# Fitting a nanobody to an archaeal DUF2283 protein

How can a binder grip a surface where charged and oily side chains lie close together? Covering oily groups is usually favorable, but covering a charge strips away water that a polar partner must replace. Our target, a DUF2283 domain-containing protein from Archaea, poses this problem across strands, loops and a short helix. Every structure and outcome here is computed, and none comes from measurement.

Target sequence: MEKKIILVHNKEMETLDIWFDDPQEEYVCEEVGEEIILKKSKEGKVIGIEVLYFTGKDIPLEFKAIAKSKV

Starting nanobody: QVQLQESGGGLVQAGGSLRLSCAASGHTDSIRYMGWFRQAPGKEREFVGAIHWSRDKASYADSVKDRFTISRDNAKNTVYLEMNNLKPEDTAVYYCAALPYGLTTLSDPSEYNYWGQGTQVTVSS

Folding the sequences together gives this model.
């Protein structure tokens, strides 16, 4: 039910896939330059990206969420 | 939709070589990976290897590593399986399959949406 950000590091293929929406909604991809693939729904919405040549096999992942502060 | 057609199978002596082709047509811009699988009679489909659709990066099952090579020809929307030093246990129907997104492992046949009809490879001793 809740949307989540999904990260998939395929170390053997050297890719990092990131989805901002349901991966099953992916309909088509579009290569941008030589390093990025846009993942698009049938309606043309960008629902993710794939980063090519991602060779950071031992590089730790860090996720930071910076929220607006109510101070 | 994507259509896949394998070719190049046949009978070969042990130690020999064959090159299989898989031609893709239709909505090929939806393809992320192409996989090769094989199925011997009475066995489940076995992962052979897979290649990234957009670059020359492939992975292989351990049983065929160093003997089989997967390559692609983007101008022809075709991938190849070059099989060397063939053994009788390589006898099977070989299938190509297309994976529209890389969410899970490439070795799971249930993740592939489009399949070819298969081509028979028979390796005699």
């Amino acid at each position: 039910m809740e949307k989540k950000i999904i990260l998939v590091h395929n170390k053997e293929m050297e890719t990092l896939d990131i989805w901002f929406d349901d991966p099953q909604e992916e309909y088509v991809c579009e290569e941008v330059g030589e390093e990025i693939i846009l993942k698009k729904s049938k309606e043309g919405k960008v629902i993710g990206i794939e980063v090519l040549y991602f060779t950071g096999k031992d590089i730790p992942l860090e996720f930071k969420a910076i929220a607006k502060s109510k101070v | 939709q994507v259509q896949l057609q394998e070719s190049g199978g046949g009978l070969v002596q042990a130690g020999g070589s064959l090159r299989l082709s898989c031609a893709a047509s239709g909505h090929t811009d939806s393809i992320r990976y192409m996989g090769w699988f094989r199925q011997a009679p009475g066995k489940e489909r076995e992962f052979v290897g897979a290649i990234h659709w957009s670059r020359d990066k492939a992975s292989y099952a351990d049983s065929v590593k160093d003997r089989f090579t997967i390559s692609r020809d983007n101008a022809k929307n075709t991938v190849y399986l070059e099989m060397n030093n063939l053994k009788p246990e390589d006898t099977a129907v070989y299938y190509c399959a297309a994976l529209p997104y890389g969410l899970t492992t490439l070795s799971d046949p249930s993740e592939y949406n489009y399949w070819g009809q298969g081509t028979q490879v028979t390796v005699s001793s």

Numbering runs sequentially along each chain, without an antibody scheme. All swaps are in the nanobody, whose binding loops are CDR1, CDR2 and CDR3. The starting design cannot be placed on the target with confidence.

## Tyrosine 33 to tryptophan

Problem: What does a larger aromatic ring do in CDR1?

Solution: Predicted binding is reduced. Neither ring yields a reliable placement, so contacts cannot explain the loss.

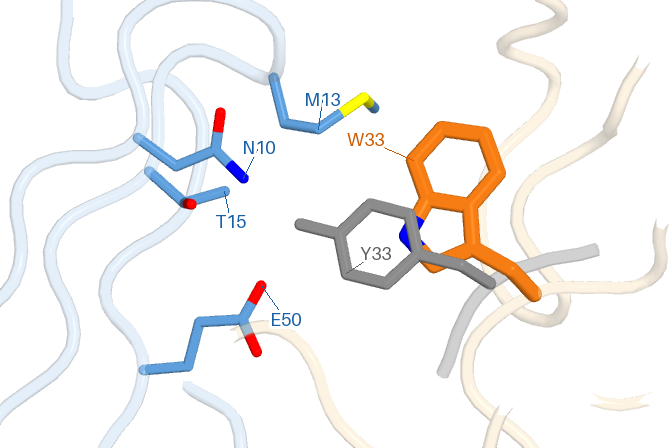
Tyrosine 33 to tryptophan near target Asn10, Met13, Thr15 and Glu50, with the old side chain gray, the new one orange and target residues blue. The close-ups each come from a single predicted structure, whose polar contacts are dashed; a bond that most other predictions lack is treated as absent in the text.

## Lysine 57 to phenylalanine, proline 100 to tyrosine

Problem: How do new aromatic rings in CDR2 and CDR3 fare together?

Solution: The variant underperforms in silico. Its placement remains uncertain, and neither swap can be blamed individually.

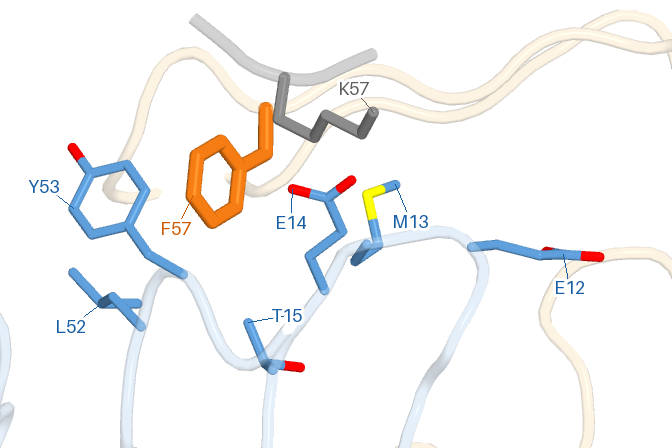
Lysine 57 to phenylalanine, with target Glu12, Met13, Glu14 and Tyr53.

## Histidine 52 to methionine

Problem: Can a flexible, oily chain replace a polar ring in CDR2?

Solution: The swap is predicted to be damaging. It gives up the ring's hydrogen-bonding ability, though no dependable complex shows whether that is the cause.

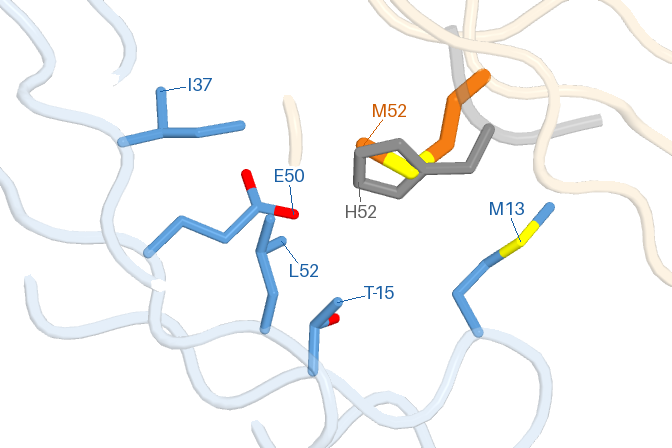
Histidine 52 to methionine, with target Ile37, Glu50 and Leu52.

## Serine 59 to lysine

Problem: What follows from adding a positive charge to CDR2?

Solution: Predicted binding is essentially unchanged, and the nanobody still has no clear position.

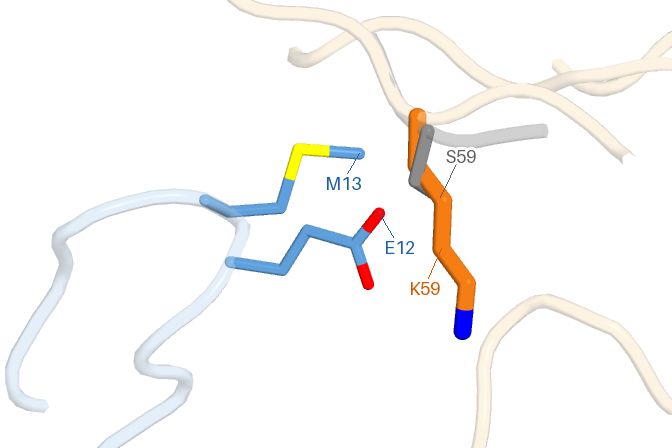
Serine 59 to lysine, with target Glu12 and Met13.

## Tyrosine 33 to methionine

Problem: What if this CDR1 position loses its ring but stays hydrophobic?

Solution: Methionine is predicted to be tolerated, unlike the bulkier tryptophan. It brings no gain or settled placement and is not kept.

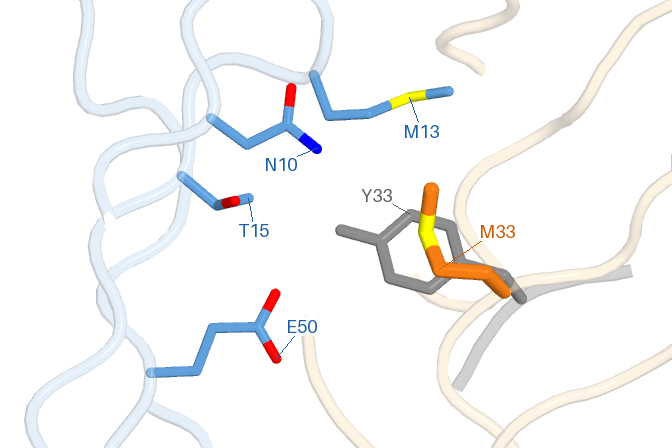
Tyrosine 33 to methionine, with target Asn10, Met13 and Thr15.

## Isoleucine 31 to leucine

Problem: Does moving a side-chain branch in CDR1 matter?

Solution: The variant performs about equally in silico. The chemistry hardly changes, and the complex stays unresolved.

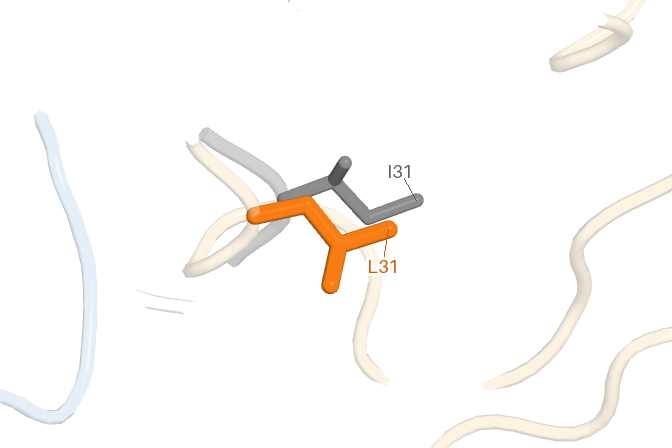
Isoleucine 31 to leucine, with no target residue near enough to draw.

## Serine 54 to lysine

Problem: How does a long, positive side chain fare at this CDR2 position?

Solution: Expected affinity stays level. As at position 59, extra charge fails to settle the nanobody in place.

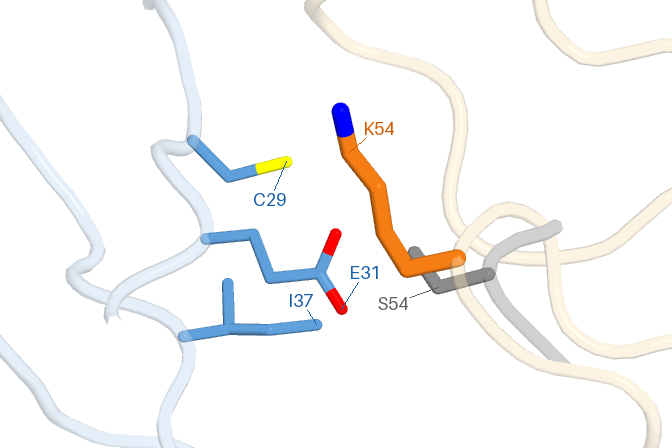
Serine 54 to lysine, with target Cys29, Glu31 and Ile37.

## Tyrosine 33 to arginine, isoleucine 51 to phenylalanine

Problem: What comes of pairing charge in CDR1 with bulk in CDR2?

Solution: The pair is expected to reduce affinity. No trustworthy interface emerges to tell us why.

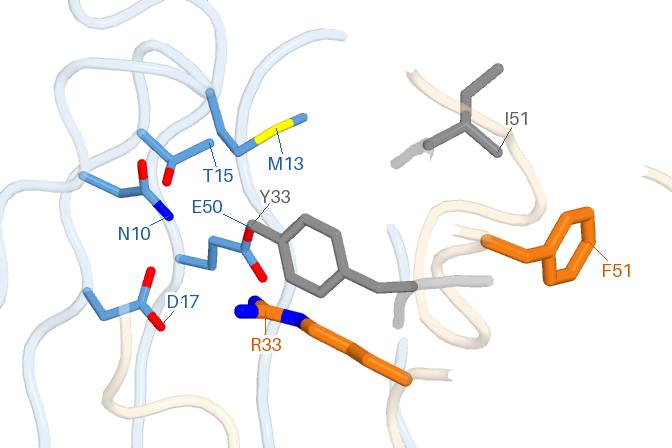
Tyrosine 33 to arginine and isoleucine 51 to phenylalanine, with target Met13, Asp17 and Glu50.

## Lysine 57 to proline

Problem: What happens when the CDR2 backbone is constrained?

Solution: Predicted binding is reduced. Proline removes both a charge and a backbone hydrogen-bond donor, but the uncertain placement leaves the cause open.

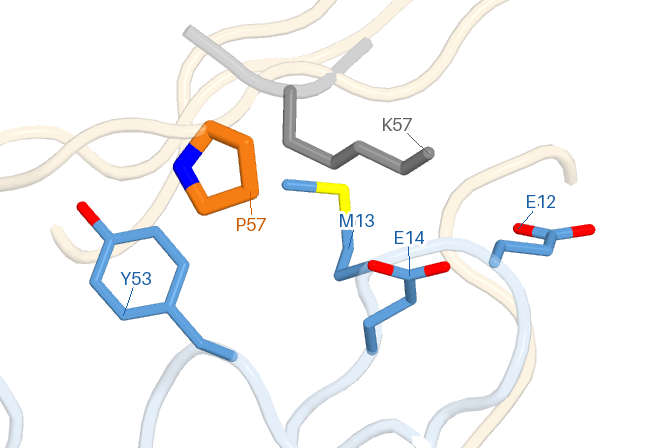
Lysine 57 to proline, with target Glu12, Met13 and Glu14.

## Aspartate 29 to valine, lysine 57 to asparagine

Problem: What if CDR1 and CDR2 each give up a charge?

Solution: This variant underperforms in silico, again without a clear placement. Every variant replacing Lys57 has lost ground, hinting that lysine is useful there. The starting design remains the best design so far.

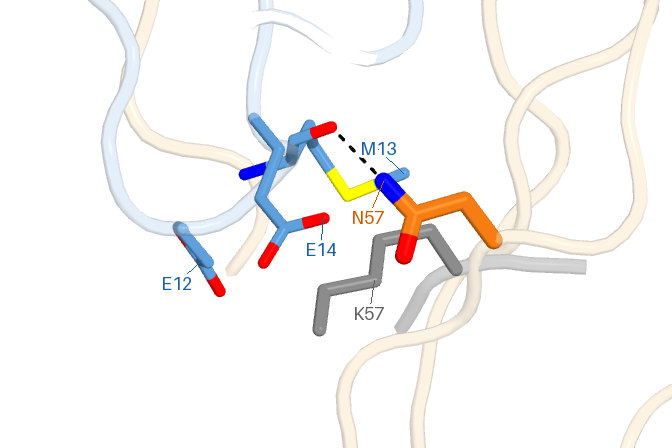
Lysine 57 to asparagine, with target Glu12, Met13 and Glu14.

## Arginine 32 to valine, proline 100 to arginine

Problem: What happens when CDR1 loses an arginine and CDR3 gains one?

Solution: Predicted binding is greatly improved, and both swaps are kept. A confident interface appears. Arg100 packs against target Glu26, forms a salt bridge with it, and hydrogen-bonds to the backbone of target Gln24 and Glu26. Val32 only grazes target Cys29, Lys39 and Glu50.

Arginine's positive charge and several donors suit an acid flanked by backbone oxygens, so it plausibly acts as an anchor. Removing Arg32 may also help, and this variant cannot separate the two effects.

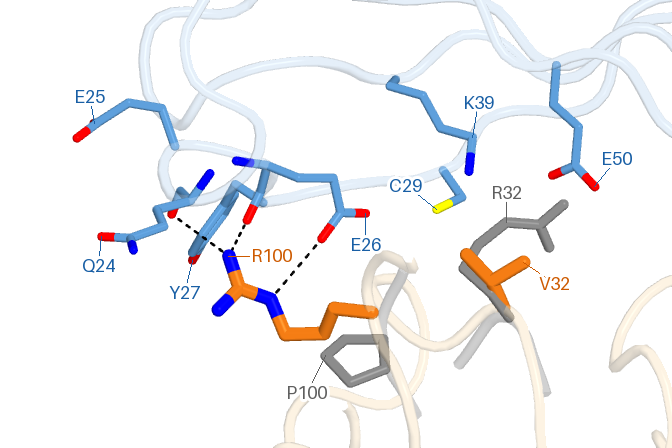
Arginine 32 to valine and proline 100 to arginine, with target Gln24, Glu26, Lys39 and Glu50.

## Glycine 102 to leucine

Problem: How does CDR3 respond when its glycine becomes an oily residue?

Solution: Leucine is predicted to be advantageous and is carried forward. Glycine brushes target Val8 and Asp17, and leucine adds only a light touch on Asn10. Meanwhile, nanobody Ser59 stops packing against target Glu12. These contacts hardly explain the gain, although a less flexible loop might.

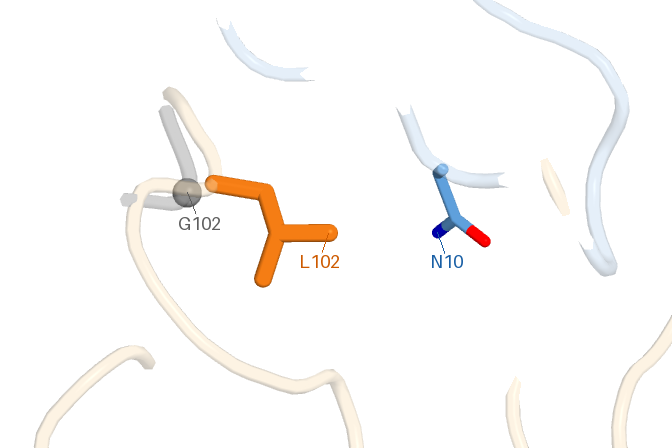
Glycine 102 to leucine, with target Asn10.

## Valine 32 to glutamine, serine 110 to asparagine

Problem: What do two new amides, in CDR1 and CDR3, bring?

Solution: The variant outperforms the best design so far in silico and replaces it. Where valine skims target Lys39 and Glu50, Gln32 hydrogen-bonds to target Asp17 and Glu50 and packs against the latter. Nanobody His52 also gains packing on that glutamate. Elsewhere, nanobody Arg55 loses its salt bridge to target Glu14, and Arg100 its packing on target Glu26.

Position 110 makes no lasting contact before or after. An amide that reaches two acids is the likelier cause, though it is not tested alone.

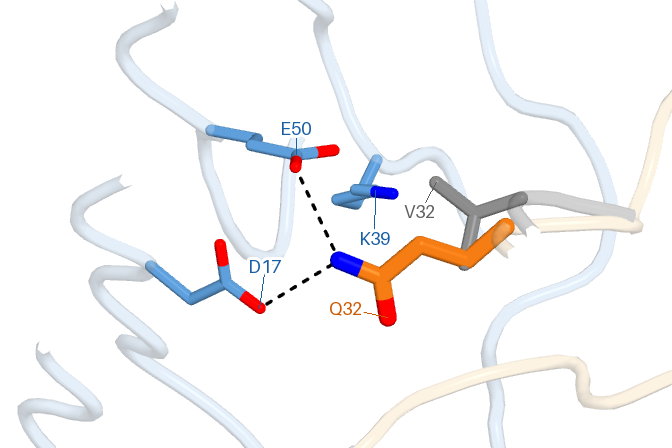
Valine 32 to glutamine, with target Asp17, Lys39 and Glu50.

## Histidine 27 to isoleucine, tyrosine 101 to glutamine

Problem: Can CDR1 and CDR3 each do without a ring?

Solution: The pair is predicted to be severely damaging. Ile27 still rests on target Tyr27 but cannot make histidine's hydrogen bond to its backbone. Tyr101 packs against target Trp19, Pro23 and Gln24, whereas Gln101 keeps only the first two.

Neighboring Arg100 loses its salt bridge and its bond to the target Gln24 backbone, while nanobody Asp29 gains packing on target Val28. Tyrosine's broad face may help position the arginine, but either swap could be responsible.

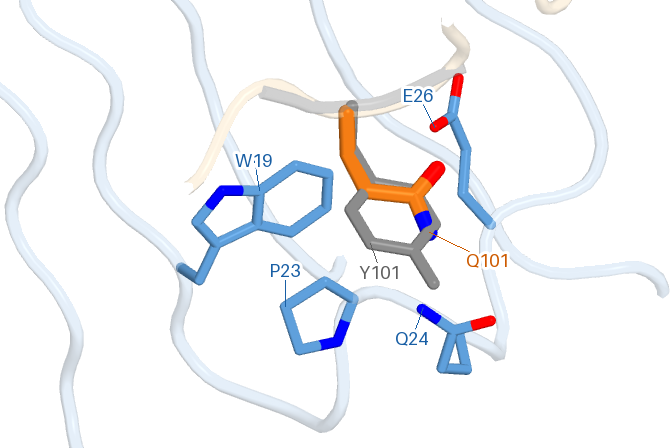
Tyrosine 101 to glutamine, with target Trp19, Pro23, Gln24 and Glu26.

## Tyrosine 33 to aspartate, leucine 103 to arginine

Problem: What if charges replace hydrophobic residues in CDR1 and CDR3?

Solution: Predicted binding is reduced. Tyr33 packs on target Met13, while aspartate merely grazes it and Asn10. Leu103 lightly touches target Val8, Trp19 and Pro23, but arginine finds no steady partner. Charges probably suit these oily neighbors poorly.

Other contacts shift too. Nanobody Gln32 trades its hydrogen bond to target Glu50 for Lys39, Arg55 trades the target Met13 backbone for Tyr53, and Ser59 loses its bond to target Glu12.

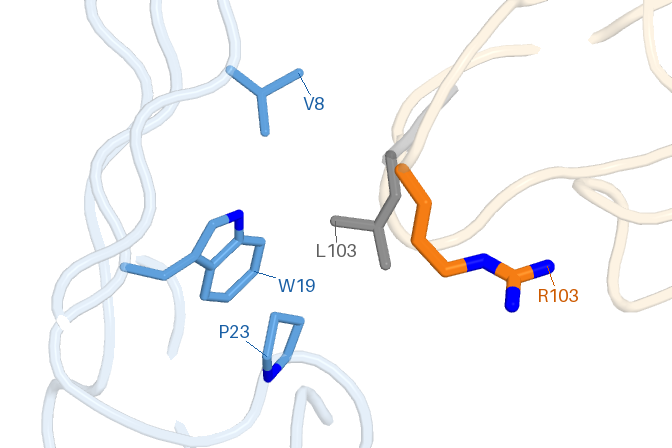
Leucine 103 to arginine, with target Val8, Trp19 and Pro23.

## Histidine 27 to glutamine

Problem: Can an amide stand in for this CDR1 ring?

Solution: Predicted binding is about the same, so histidine stays. Glutamine preserves both the packing and the backbone hydrogen bond with target Tyr27. A further bond to that tyrosine, and nanobody Asp29 packing on target Val28, bring no clear gain. The ring itself seems dispensable when its contacts survive.

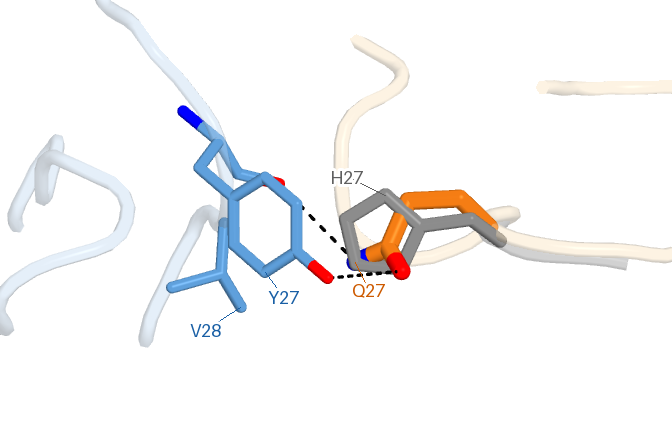
Histidine 27 to glutamine, with target Tyr27 and Val28.

## Tyrosine 33 to asparagine, arginine 100 to glycine

Problem: How do smaller residues fare at these CDR1 and CDR3 positions?

Solution: The swaps are expected to reduce affinity. Asn33 only brushes target Asn10 and Met13, replacing tyrosine's packing. Gly100 lacks arginine's salt bridge and backbone bonds, barely reaching target Glu26 and Lys39. Gains elsewhere, including a salt bridge from nanobody Arg55 to target Glu14, apparently cannot compensate. Either loss, or both, may explain the result.

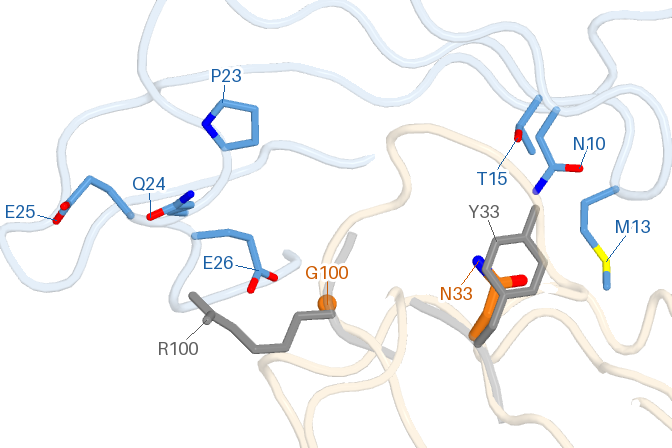
Arginine 100 to glycine and tyrosine 33 to asparagine, with target Met13, Gln24 and Glu26.

## Serine 59 to asparagine

Problem: What changes when a CDR2 hydroxyl becomes an amide?

Solution: Asparagine is predicted to be tolerated, with no gain, so serine stays. Both hydrogen-bond to target Glu12. Given the earlier neutral result with lysine, this position appears to accept varied polar groups.

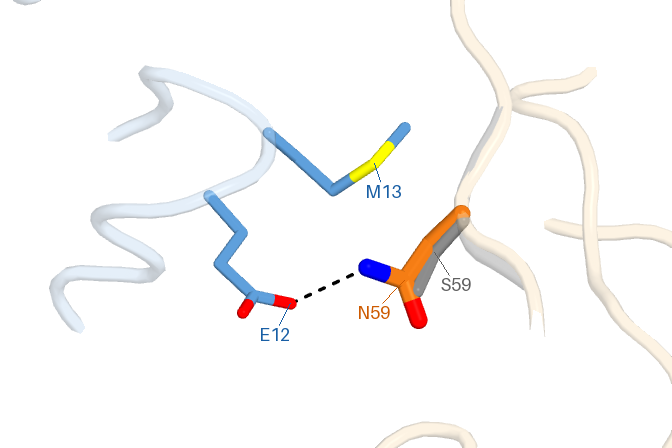
Serine 59 to asparagine, with target Glu12 and Met13.

## What this target wants

The best design overall carries Gln32, Arg100, Leu102 and Asn110. It far outperforms the start in silico and has a confidently predicted interface.

Final nanobody: QVQLQESGGGLVQAGGSLRLSCAASGHTDSIQYMGWFRQAPGKEREFVGAIHWSRDKASYADSVKDRFTISRDNAKNTVYLEMNNLKPEDTAVYYCAALRYLLTTLSDPNEYNYWGQGTQVTVSS

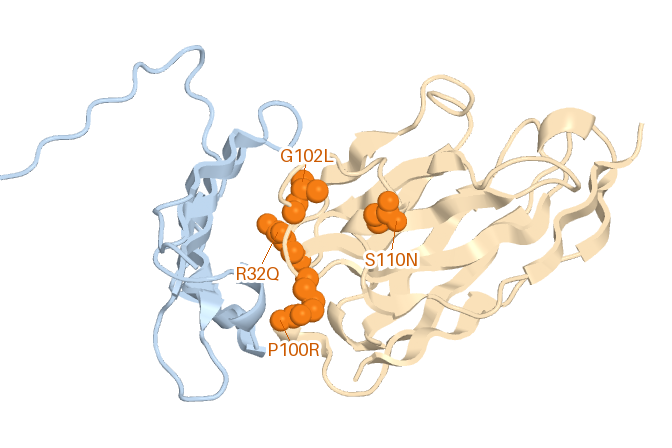
The final complex, with the target pale blue, the nanobody pale orange and side chains differing from the start as orange spheres.

The predictions favor hydrogen-bond donors that reach the target's acids. Nanobody Arg100 engages target Glu26 and the nearby backbone, Gln32 spans target Asp17 and Glu50, and His52 also bonds to that glutamate. Nanobody Ser54 and Ser59 meet target Glu31 and Glu12. Along the target's strand, histidine or glutamine at nanobody position 27 bonds to target Tyr27, and nanobody Asp29 pairs backbones with target Cys29.

They also favor cover for the oily patches. Nanobody Tyr101 lies against target Trp19 and Pro23, Tyr33, Lys57 and Leu106 gather around target Met13, and Arg55 rests on target Leu52 and Tyr53. Leucine is preferred to glycine at nanobody position 102, for unclear reasons.

In the nanobody, the predictions argue against tryptophan at 33, methionine at 52 and proline at 57. On less certain evidence from paired swaps, they also discourage charged or small polar residues at 33, arginine at 103, isoleucine at 27, and giving up Arg100 or Tyr101.